# Reshaping a nanobody against a rhodanese domain protein

The starting design is a 122-residue nanobody that sits on a mostly helical face of a rhodanese domain protein from Clostridium tyrobutyricum. Every structure and binding change here is a computational prediction, not a measurement.

Target: MKHFRIITDKELKKLLEGPRPPILIDVRDNDEFCKGHIKTSKNIPIEDFEDAIKKMKLNNNAIIVVYCKTGKSSLIACNILKDLGFKKIYNFRGIDNWHYKLKCN

Starting nanobody: EVQLVESGGGLVQPGGSLTLSCAASGFRVYGNTIAWYRQAPGKKRELVAGITLFGSIKYMDSVKGRFTISRDNAKNSVYLQMNSLRAEDTAVYYCARDKASLSGFSGRADSWGQGTLVTVSS

This is the structural model for those sequences.
């Protein structure tokens, strides 16, 4: 199993504020997402992740960053992305690594 | 297309053994919750054994110690080893992808196989 590049909150913030922001995916359940998430995140619970990603019909060169609560689900999601042929996959692991503002719904 | 195909059912005497196989296509068993259910004539479909997307395993009480669920990610398959079979284990066995929460199995899977018949009789 190859390691996915782990990204820090500083690096992620820089990517999100840059000219080509990544597709940012929160794989927690919807309740946790609504309580607070990183701005621009799409919520795709890990149980639905493979099906939902396939339906998005993304280019394999898309930059995708995934996070969850503790890092377990985000690793599973990264492996699914690898199996689907994505080339630019970043693992942010758990949301507690984010030390900037969260968006609440 | 999501598909689950069961195999390995058959006729066996009490105390015998069978291995059921569930081959998945259109999705990876890695990252998905897979469960075996069974349904005897005139009975409700019931959970037999399941393995969550995290690898946690659950068995119904009556099969604990006799049945073993396993997952082979390379073959994209899930197996149910059934030992010490009893007449009450007679049923059609279904493999299913369960969309329930990470803490449990709902019995309301979004994808089902066609089933494989297991008959335990002398």
């Amino acid at each position: 199993m190859k390691h996915f590049r782990i990204i820090t909150d500083k690096e992620l913030k820089k990517l999100l504020e840059g000219p080509r922001p990544p597709i940012l995916i929160d794989v927690r359940d919807n309740d946790e997402f609504c309580k607070g998430h990183i701005k621009t995140s799409k919520n795709i619970p890990i149980e639905d992740f493979e099906d939902a990603i396939k339906k998005m019909k993304l280019n394999n060169n898309a930059i995708i960053v995934v996070y969850c609560k503790t890092g377990k689900s985000s690793l599973i999601a990264c492996n699914i992305l690898k199996d689907l042929g994505f080339k630019k996959i970043y693992n942010f692991r758990g949301i507690d690594n984010w030390h900037y503002k969260l968006k609440c719904n | 297309e999501v598909q689950l195909v069961e195999s390995g059912g058959g006729l066996v005497q009490p105390g015998g053994s069978l291995t059921l196989s569930c081959a998945a296509s259109g999705f990876r068993v890695y990252g998905n919750t897979i469960a075996w259910y069974r349904q005897a004539p005139g009975k409700k479909r019931e959970l037999v054994a399941g393995i969550t997307l995290f690898g946690s395993i659950k068995y119904m009480d009556s099969v604990k110690g006799r049945f073993t669920i396993s997952r082979d990610n390379a073959k994209n398959s899930v197996y149910l080893q059934m030992n010490s079979l009893r007449a009450e284990d007679t049923a059609v066995y279904y493999c299913a992808r369960d969309k329930a929460s990470l803490s449990g199995f709902s019995g309301r899977a979004d994808s089902w196989g066609q089933g494989t018949l297991v008959t335990v009789s002398s």

Numbering runs sequentially along each chain, without an antibody scheme. In the binder's CDR1 loop, the G26 and R28 backbones hydrogen-bond to target K54 and E50 respectively. Binder N32 also bonds to target E50, while Y30 lies against target I76 and N79.

In CDR2, L53 rests on target I46 and E47, and F54 covers target K72, S73 and I76. CDR3 faces acidic ground: R97 forms a salt bridge with target D51, K99 pairs with target D48 and D51, and the binder's own negative D110 sits near target D51.

Each step mutates the parent, the best design so far.

## Step 1: S101K

Relative to the parent, is S101K predicted to bind more tightly or more loosely?

Result: More tightly, and it becomes the parent.

Binder S101 only grazes target E47, whereas the longer lysine packs against it, and a positive charge plausibly suits this acidic patch. Elsewhere, binder Y30 gains contact with target I80, and binder N32 loses its hydrogen bond.

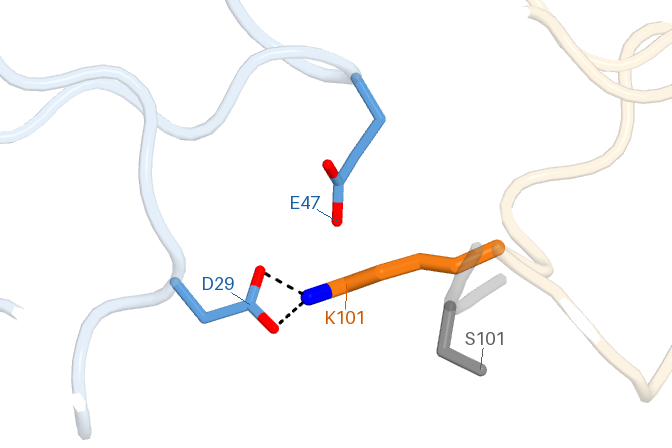
S101K with target D29 and E47, showing the old side chain in gray, the new in orange and target residues in blue. Here and below, any dashes link polar atoms that lie close in one sampled model; only those that persist from model to model count as bonds in the text.

## Step 2: N32H

For predicted binding, is N32H an upgrade or a downgrade?

Result: A large upgrade, which is carried forward.

The parent's N32 merely brushes target E47 and E50. Histidine restores a hydrogen bond to target E50, probably because its ring reaches farther. Binder F54 also settles against target S73, while binder K99 loses its bond to the target E47 backbone.

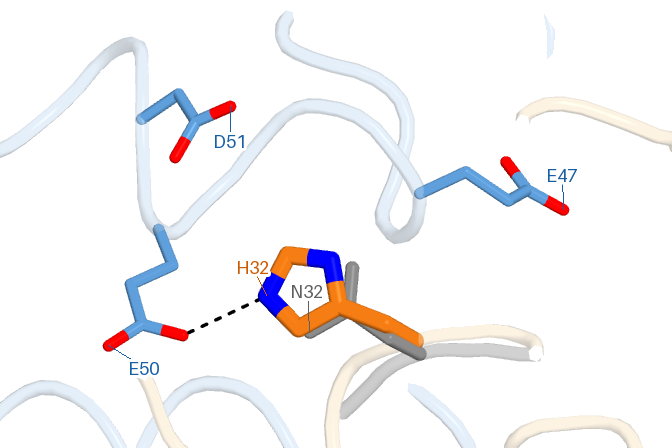
N32H with target E47, E50 and D51.

## Step 3: A109V

Is A109V expected to weaken binding?

Result: No, predicted binding is about the same, and the parent stays.

Neither alanine nor valine at this CDR3 position keeps steady contact with the target.

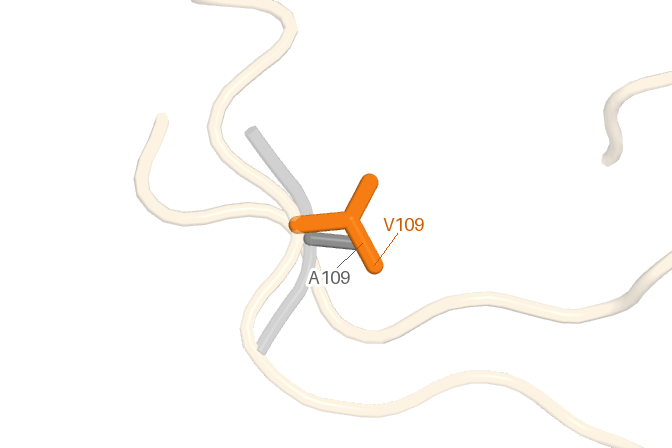
A109V, with no target residue near enough to draw.

## Step 4: R28T, K101R and S103V

Does this trio give a tighter or a looser binder in the model?

Result: Far looser, so it is dropped.

In the parent, R28 forms a salt bridge with target D83, K101 pairs with target D29, and S103 has no steady partner. Threonine cannot supply arginine's charge, which may matter, but the variant cannot be placed reliably, so contacts cannot identify the cause.

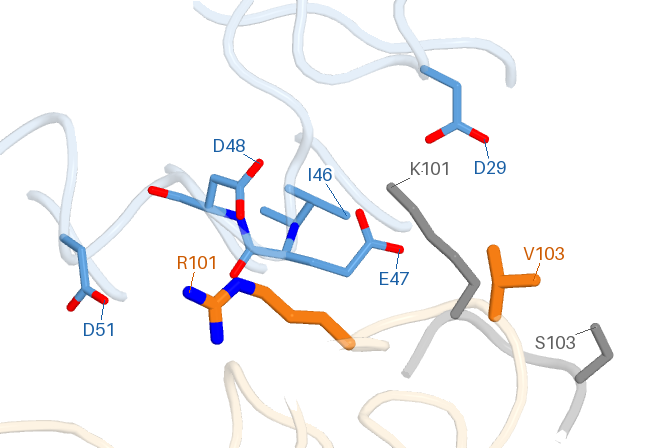
K101R and S103V overlaid on the parent's pose, with target D29, I46, E47, D48 and D51.

## Step 5: R28L, G31A and I57T

Is this combination a predicted upgrade or downgrade?

Result: An upgrade, and all three mutations join the parent.

Binder L28 gives up the salt bridge to target D83 but keeps its backbone hydrogen bond and packs against target E50, I80 and D83. Binder A31 puts a methyl group on target I80, which glycine hardly reaches. Binder position 57 stays off the interface.

Better nonpolar cover of target I80 may outweigh the packing that binder Y30 and L53 lose on target I76, though no single mutation can take the credit.

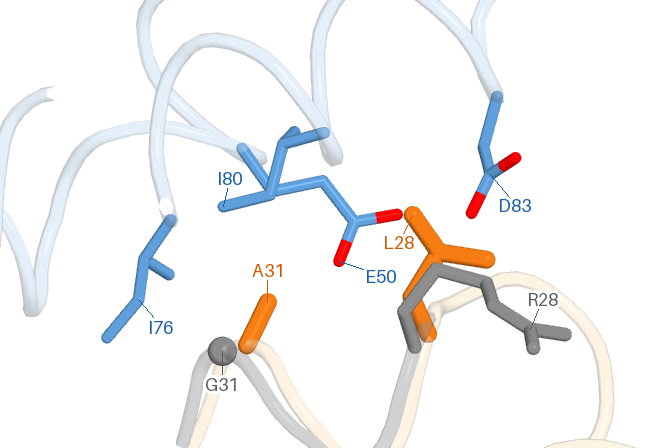
R28L and G31A with target E50, I76, I80 and D83.

## Step 6: H32Y, F54L and A100G

Do these mutations weaken predicted binding?

Result: Yes, the variant is modelled as weaker and is set aside.

Binder Y32 keeps the hydrogen bond to target E50 and adds another to target D51. However, binder L54 holds only target I76, losing the ring's packing on target K72 and S73. Binder position 100 skims target E47 either way. The lost aromatic cover is one plausible cost.

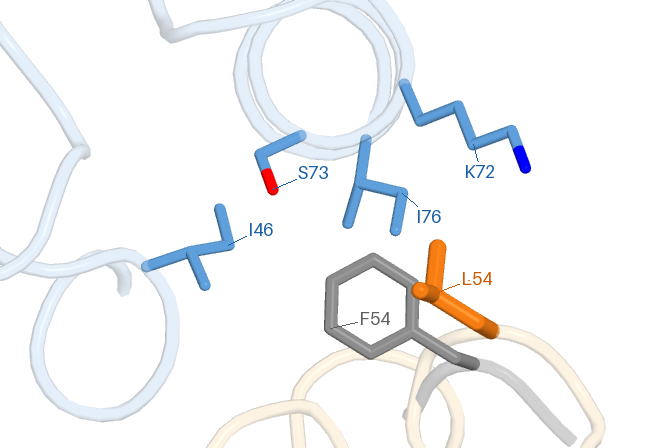
F54L with target I46, K72, S73 and I76.

## Step 7: G26K

Is G26K computed to bind more tightly or more loosely than the parent?

Result: Neither; predicted affinity roughly matches the parent, which stays.

This position bonds to target K54 through its backbone, which lysine offers just as glycine does.

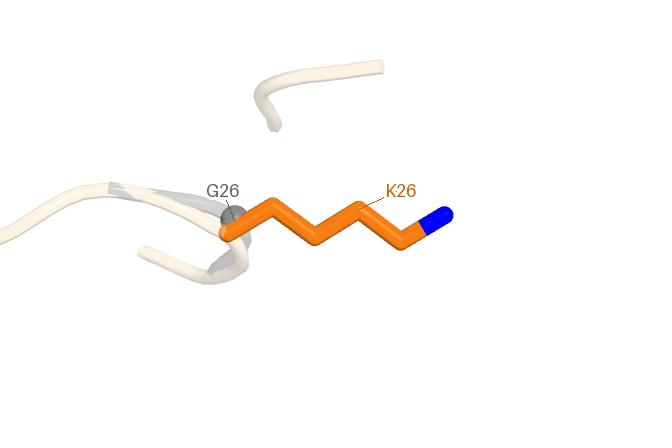
G26K, with no target residue drawn.

## Step 8: H32Y, F54L and K101R

For modelled binding, is this set an upgrade or a downgrade?

Result: A large downgrade, and it is discarded.

The mutations replace binder H32, which bonds to target E50, binder F54, which covers target K72, S73 and I76, and the now lightly engaged binder K101. No dependable bound structure emerges, so contacts cannot explain why this fares worse than step 6.

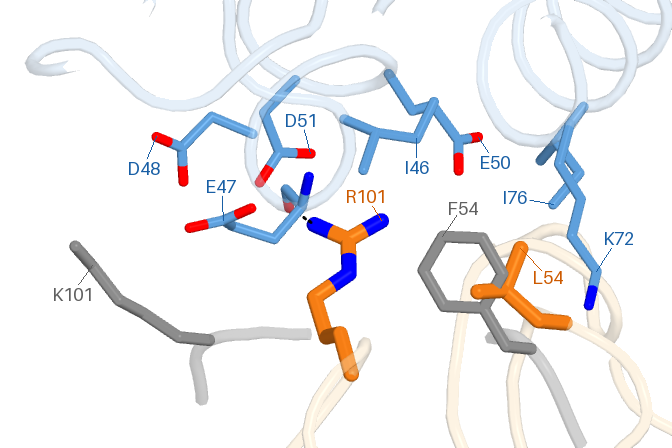
F54L and K101R with target residues including E47, D48, K72 and I76.

## Step 9: R97S

Does R97S make the nanobody a weaker binder in the model?

Result: Yes, far weaker, so arginine stays.

The salt bridge to target D51 disappears, and the short, neutral serine offers nothing in return. Binder D110 no longer sits close to that like charge, but any relief evidently falls short. This lone mutation points to R97 as an anchor.

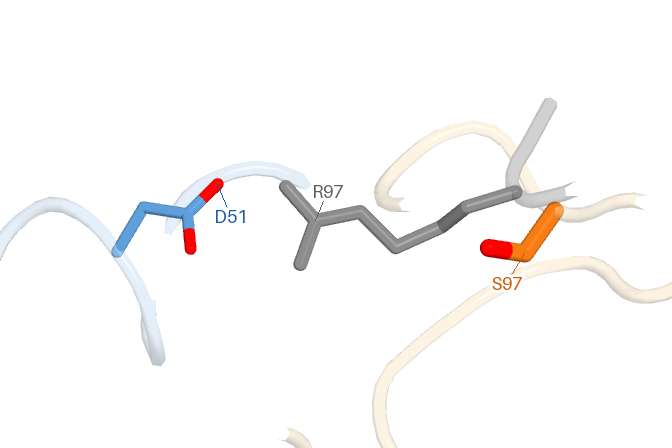
R97S with target D51.

## Step 10: T33N, S56D and L102E

Is predicted binding tighter or looser with these three?

Result: Neither; it is about level, and the parent is kept.

Binder E102 loses leucine's packing on target E47 and brings a negative charge near target D29, yet its backbone bond to target E47 survives, which may be what counts. Binder N33 only grazes target E47, and binder position 56 remains unengaged.

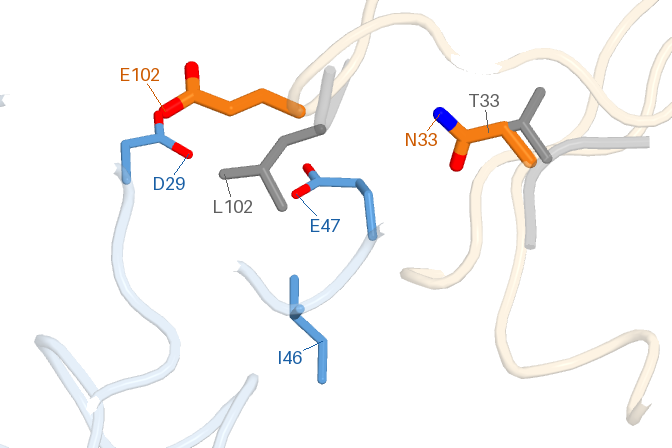
L102E and T33N with target D29, I46 and E47.

## Step 11: S106D

Is S106D an upgrade or a downgrade for computed binding?

Result: Neither; it is a sideways move and is not kept.

This CDR3 position has no lasting target contact before or after, so the added charge probably goes unfelt.

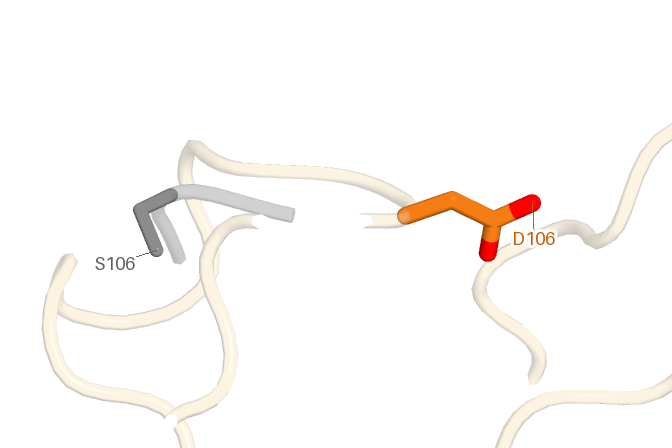
S106D with the parent overlaid on the variant's pose and no target residue close enough to draw.

## Step 12: K101R

Is K101R on its own predicted to weaken binding?

Result: No, it is essentially unchanged, and lysine stays.

The parent's K101 lightly touches target D29 and E47. Arginine gains a salt bridge to target D48 while binder F54 loses its packing on target S73, perhaps an even trade. K101R alone therefore does not account for steps 4 and 8.

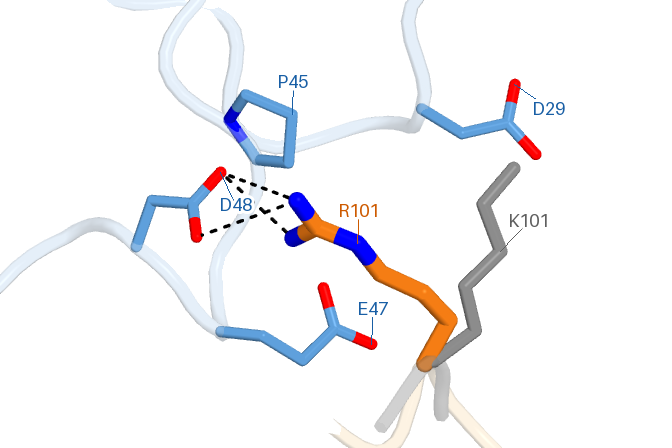
K101R with target D29, P45, E47 and D48.

## Step 13: I34M, T52S and S56D

Is this variant expected to be a tighter or a looser binder?

Result: Neither; it is comparable to the parent, which stays.

None of these binder positions engages the target steadily, with either the old side chains or the new.

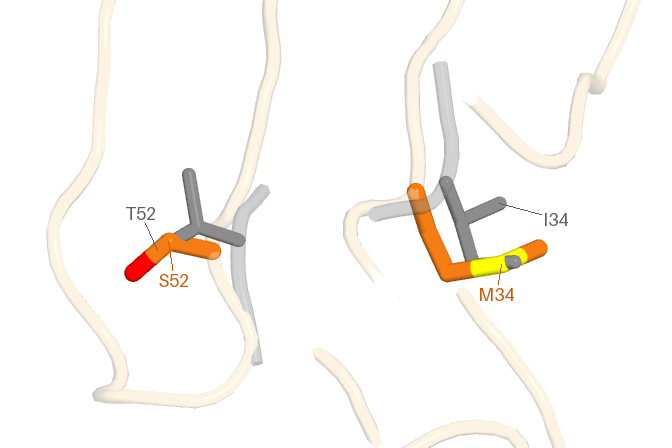
I34M and T52S, with no target residue within drawing range.

## Step 14: F27S

Is F27S a predicted upgrade or downgrade?

Result: A large downgrade, so phenylalanine stays.

Binder F27 only skims target E50 and K54, yet without it the model finds no convincing way to seat the nanobody. Direct contacts don't explain this. The ring may support the shape of CDR1, positioning the neighbours that do touch the target.

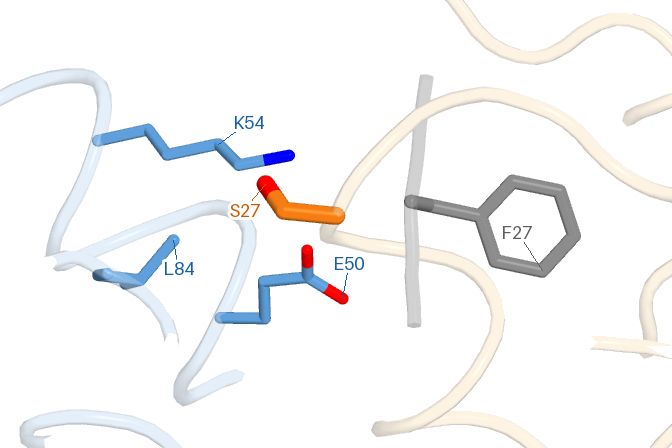
F27S overlaid on the parent's pose, with target E50, K54 and L84.

## Step 15: F27W, L28Y and F54V

Do these mutations weaken modelled binding?

Result: Yes, greatly, and they are dropped.

Binder W27 touches the target as lightly as phenylalanine does. Binder Y28 gains a hydrogen bond to the target D83 backbone but stops packing against target E50 and I80. Binder V54 scarcely reaches target K72 and I76. Poorer packing in both loops is a likely cause, though the bulkier W27 could contribute.

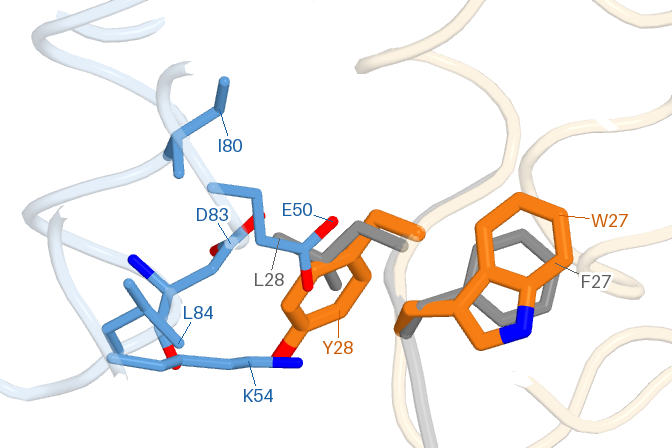
L28Y and F27W with target E50, K54, I80, D83 and L84.

## Step 16: Y30S, R97Y and L102N

Compared with the parent, is predicted binding tighter or looser?

Result: Far looser, and the parent stands.

Binder S30 loses tyrosine's packing on target N79 and I80, along with hydrogen bonds to their backbones and to target D83. Binder Y97 cannot form a salt bridge with target D51, although binder K99 picks one up. Binder N102 retains the backbone bond to target E47. Given step 9, losing R97 could suffice, so the cost of Y30S is uncertain.

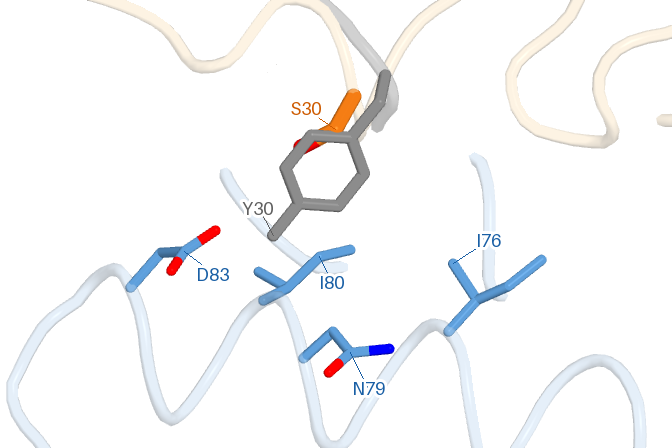
Y30S with target I76, N79, I80 and D83.

## Step 17: L53T, R97L and L102R

For computed binding, is this trio an upgrade or a downgrade?

Result: A large downgrade, and it is not kept.

Binder T53 loses leucine's packing on target I46, and binder L97 loses the salt bridge to target D51. Binder R102 trades its contacts with target E47 for a salt bridge to target D29, which apparently cannot make up for those losses.

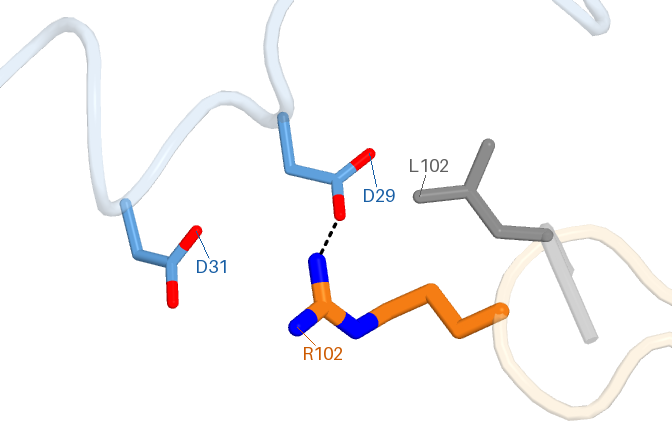
L102R with target D29 and D31, the parent overlaid on the variant's pose.

## The final design

The best design is the one from step 5, carrying R28L, G31A, N32H, I57T and S101K. It is predicted to bind far better than the start, with a confidently modelled interface.

Final nanobody: EVQLVESGGGLVQPGGSLTLSCAASGFLVYAHTIAWYRQAPGKKRELVAGITLFGSTKYMDSVKGRFTISRDNAKNSVYLQMNSLRAEDTAVYYCARDKAKLSGFSGRADSWGQGTLVTVSS

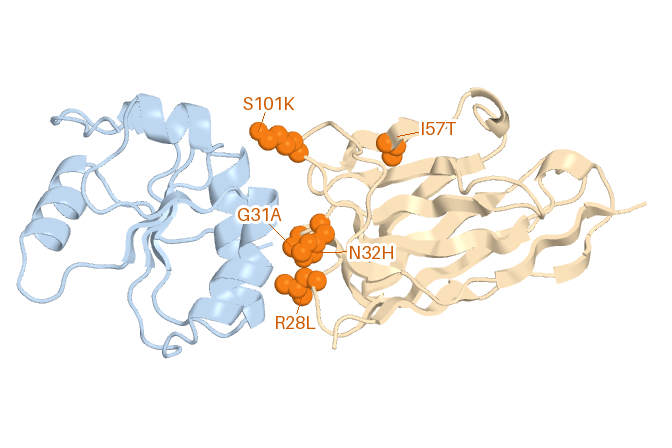
The whole final complex, with the target in pale blue, the binder in pale orange and the mutated side chains as orange spheres.

## What this target wants from a binder

Along the target's acidic stretch of E47, E50 and D51, the predictions favor positive charges and hydrogen-bond donors. Single mutations support arginine at binder position 97, histidine at 32, and lysine or arginine at 101.

Around target I46, I76 and I80, they favor nonpolar cover from binder L28, Y30, A31, L53 and F54, although that evidence comes from contacts and combined mutations. They also favor keeping binder F27, possibly as support for CDR1.

Binder positions 26 and 102 bond through their backbones and tolerate lysine and glutamate respectively, while changes confined to positions off the interface make little predicted difference. The changes to avoid are replacing R97, cutting F27 down to serine and, less certainly, shrinking the aromatic side chains at binder positions 30 and 54. In these models, new polar contacts elsewhere do not rescue such variants.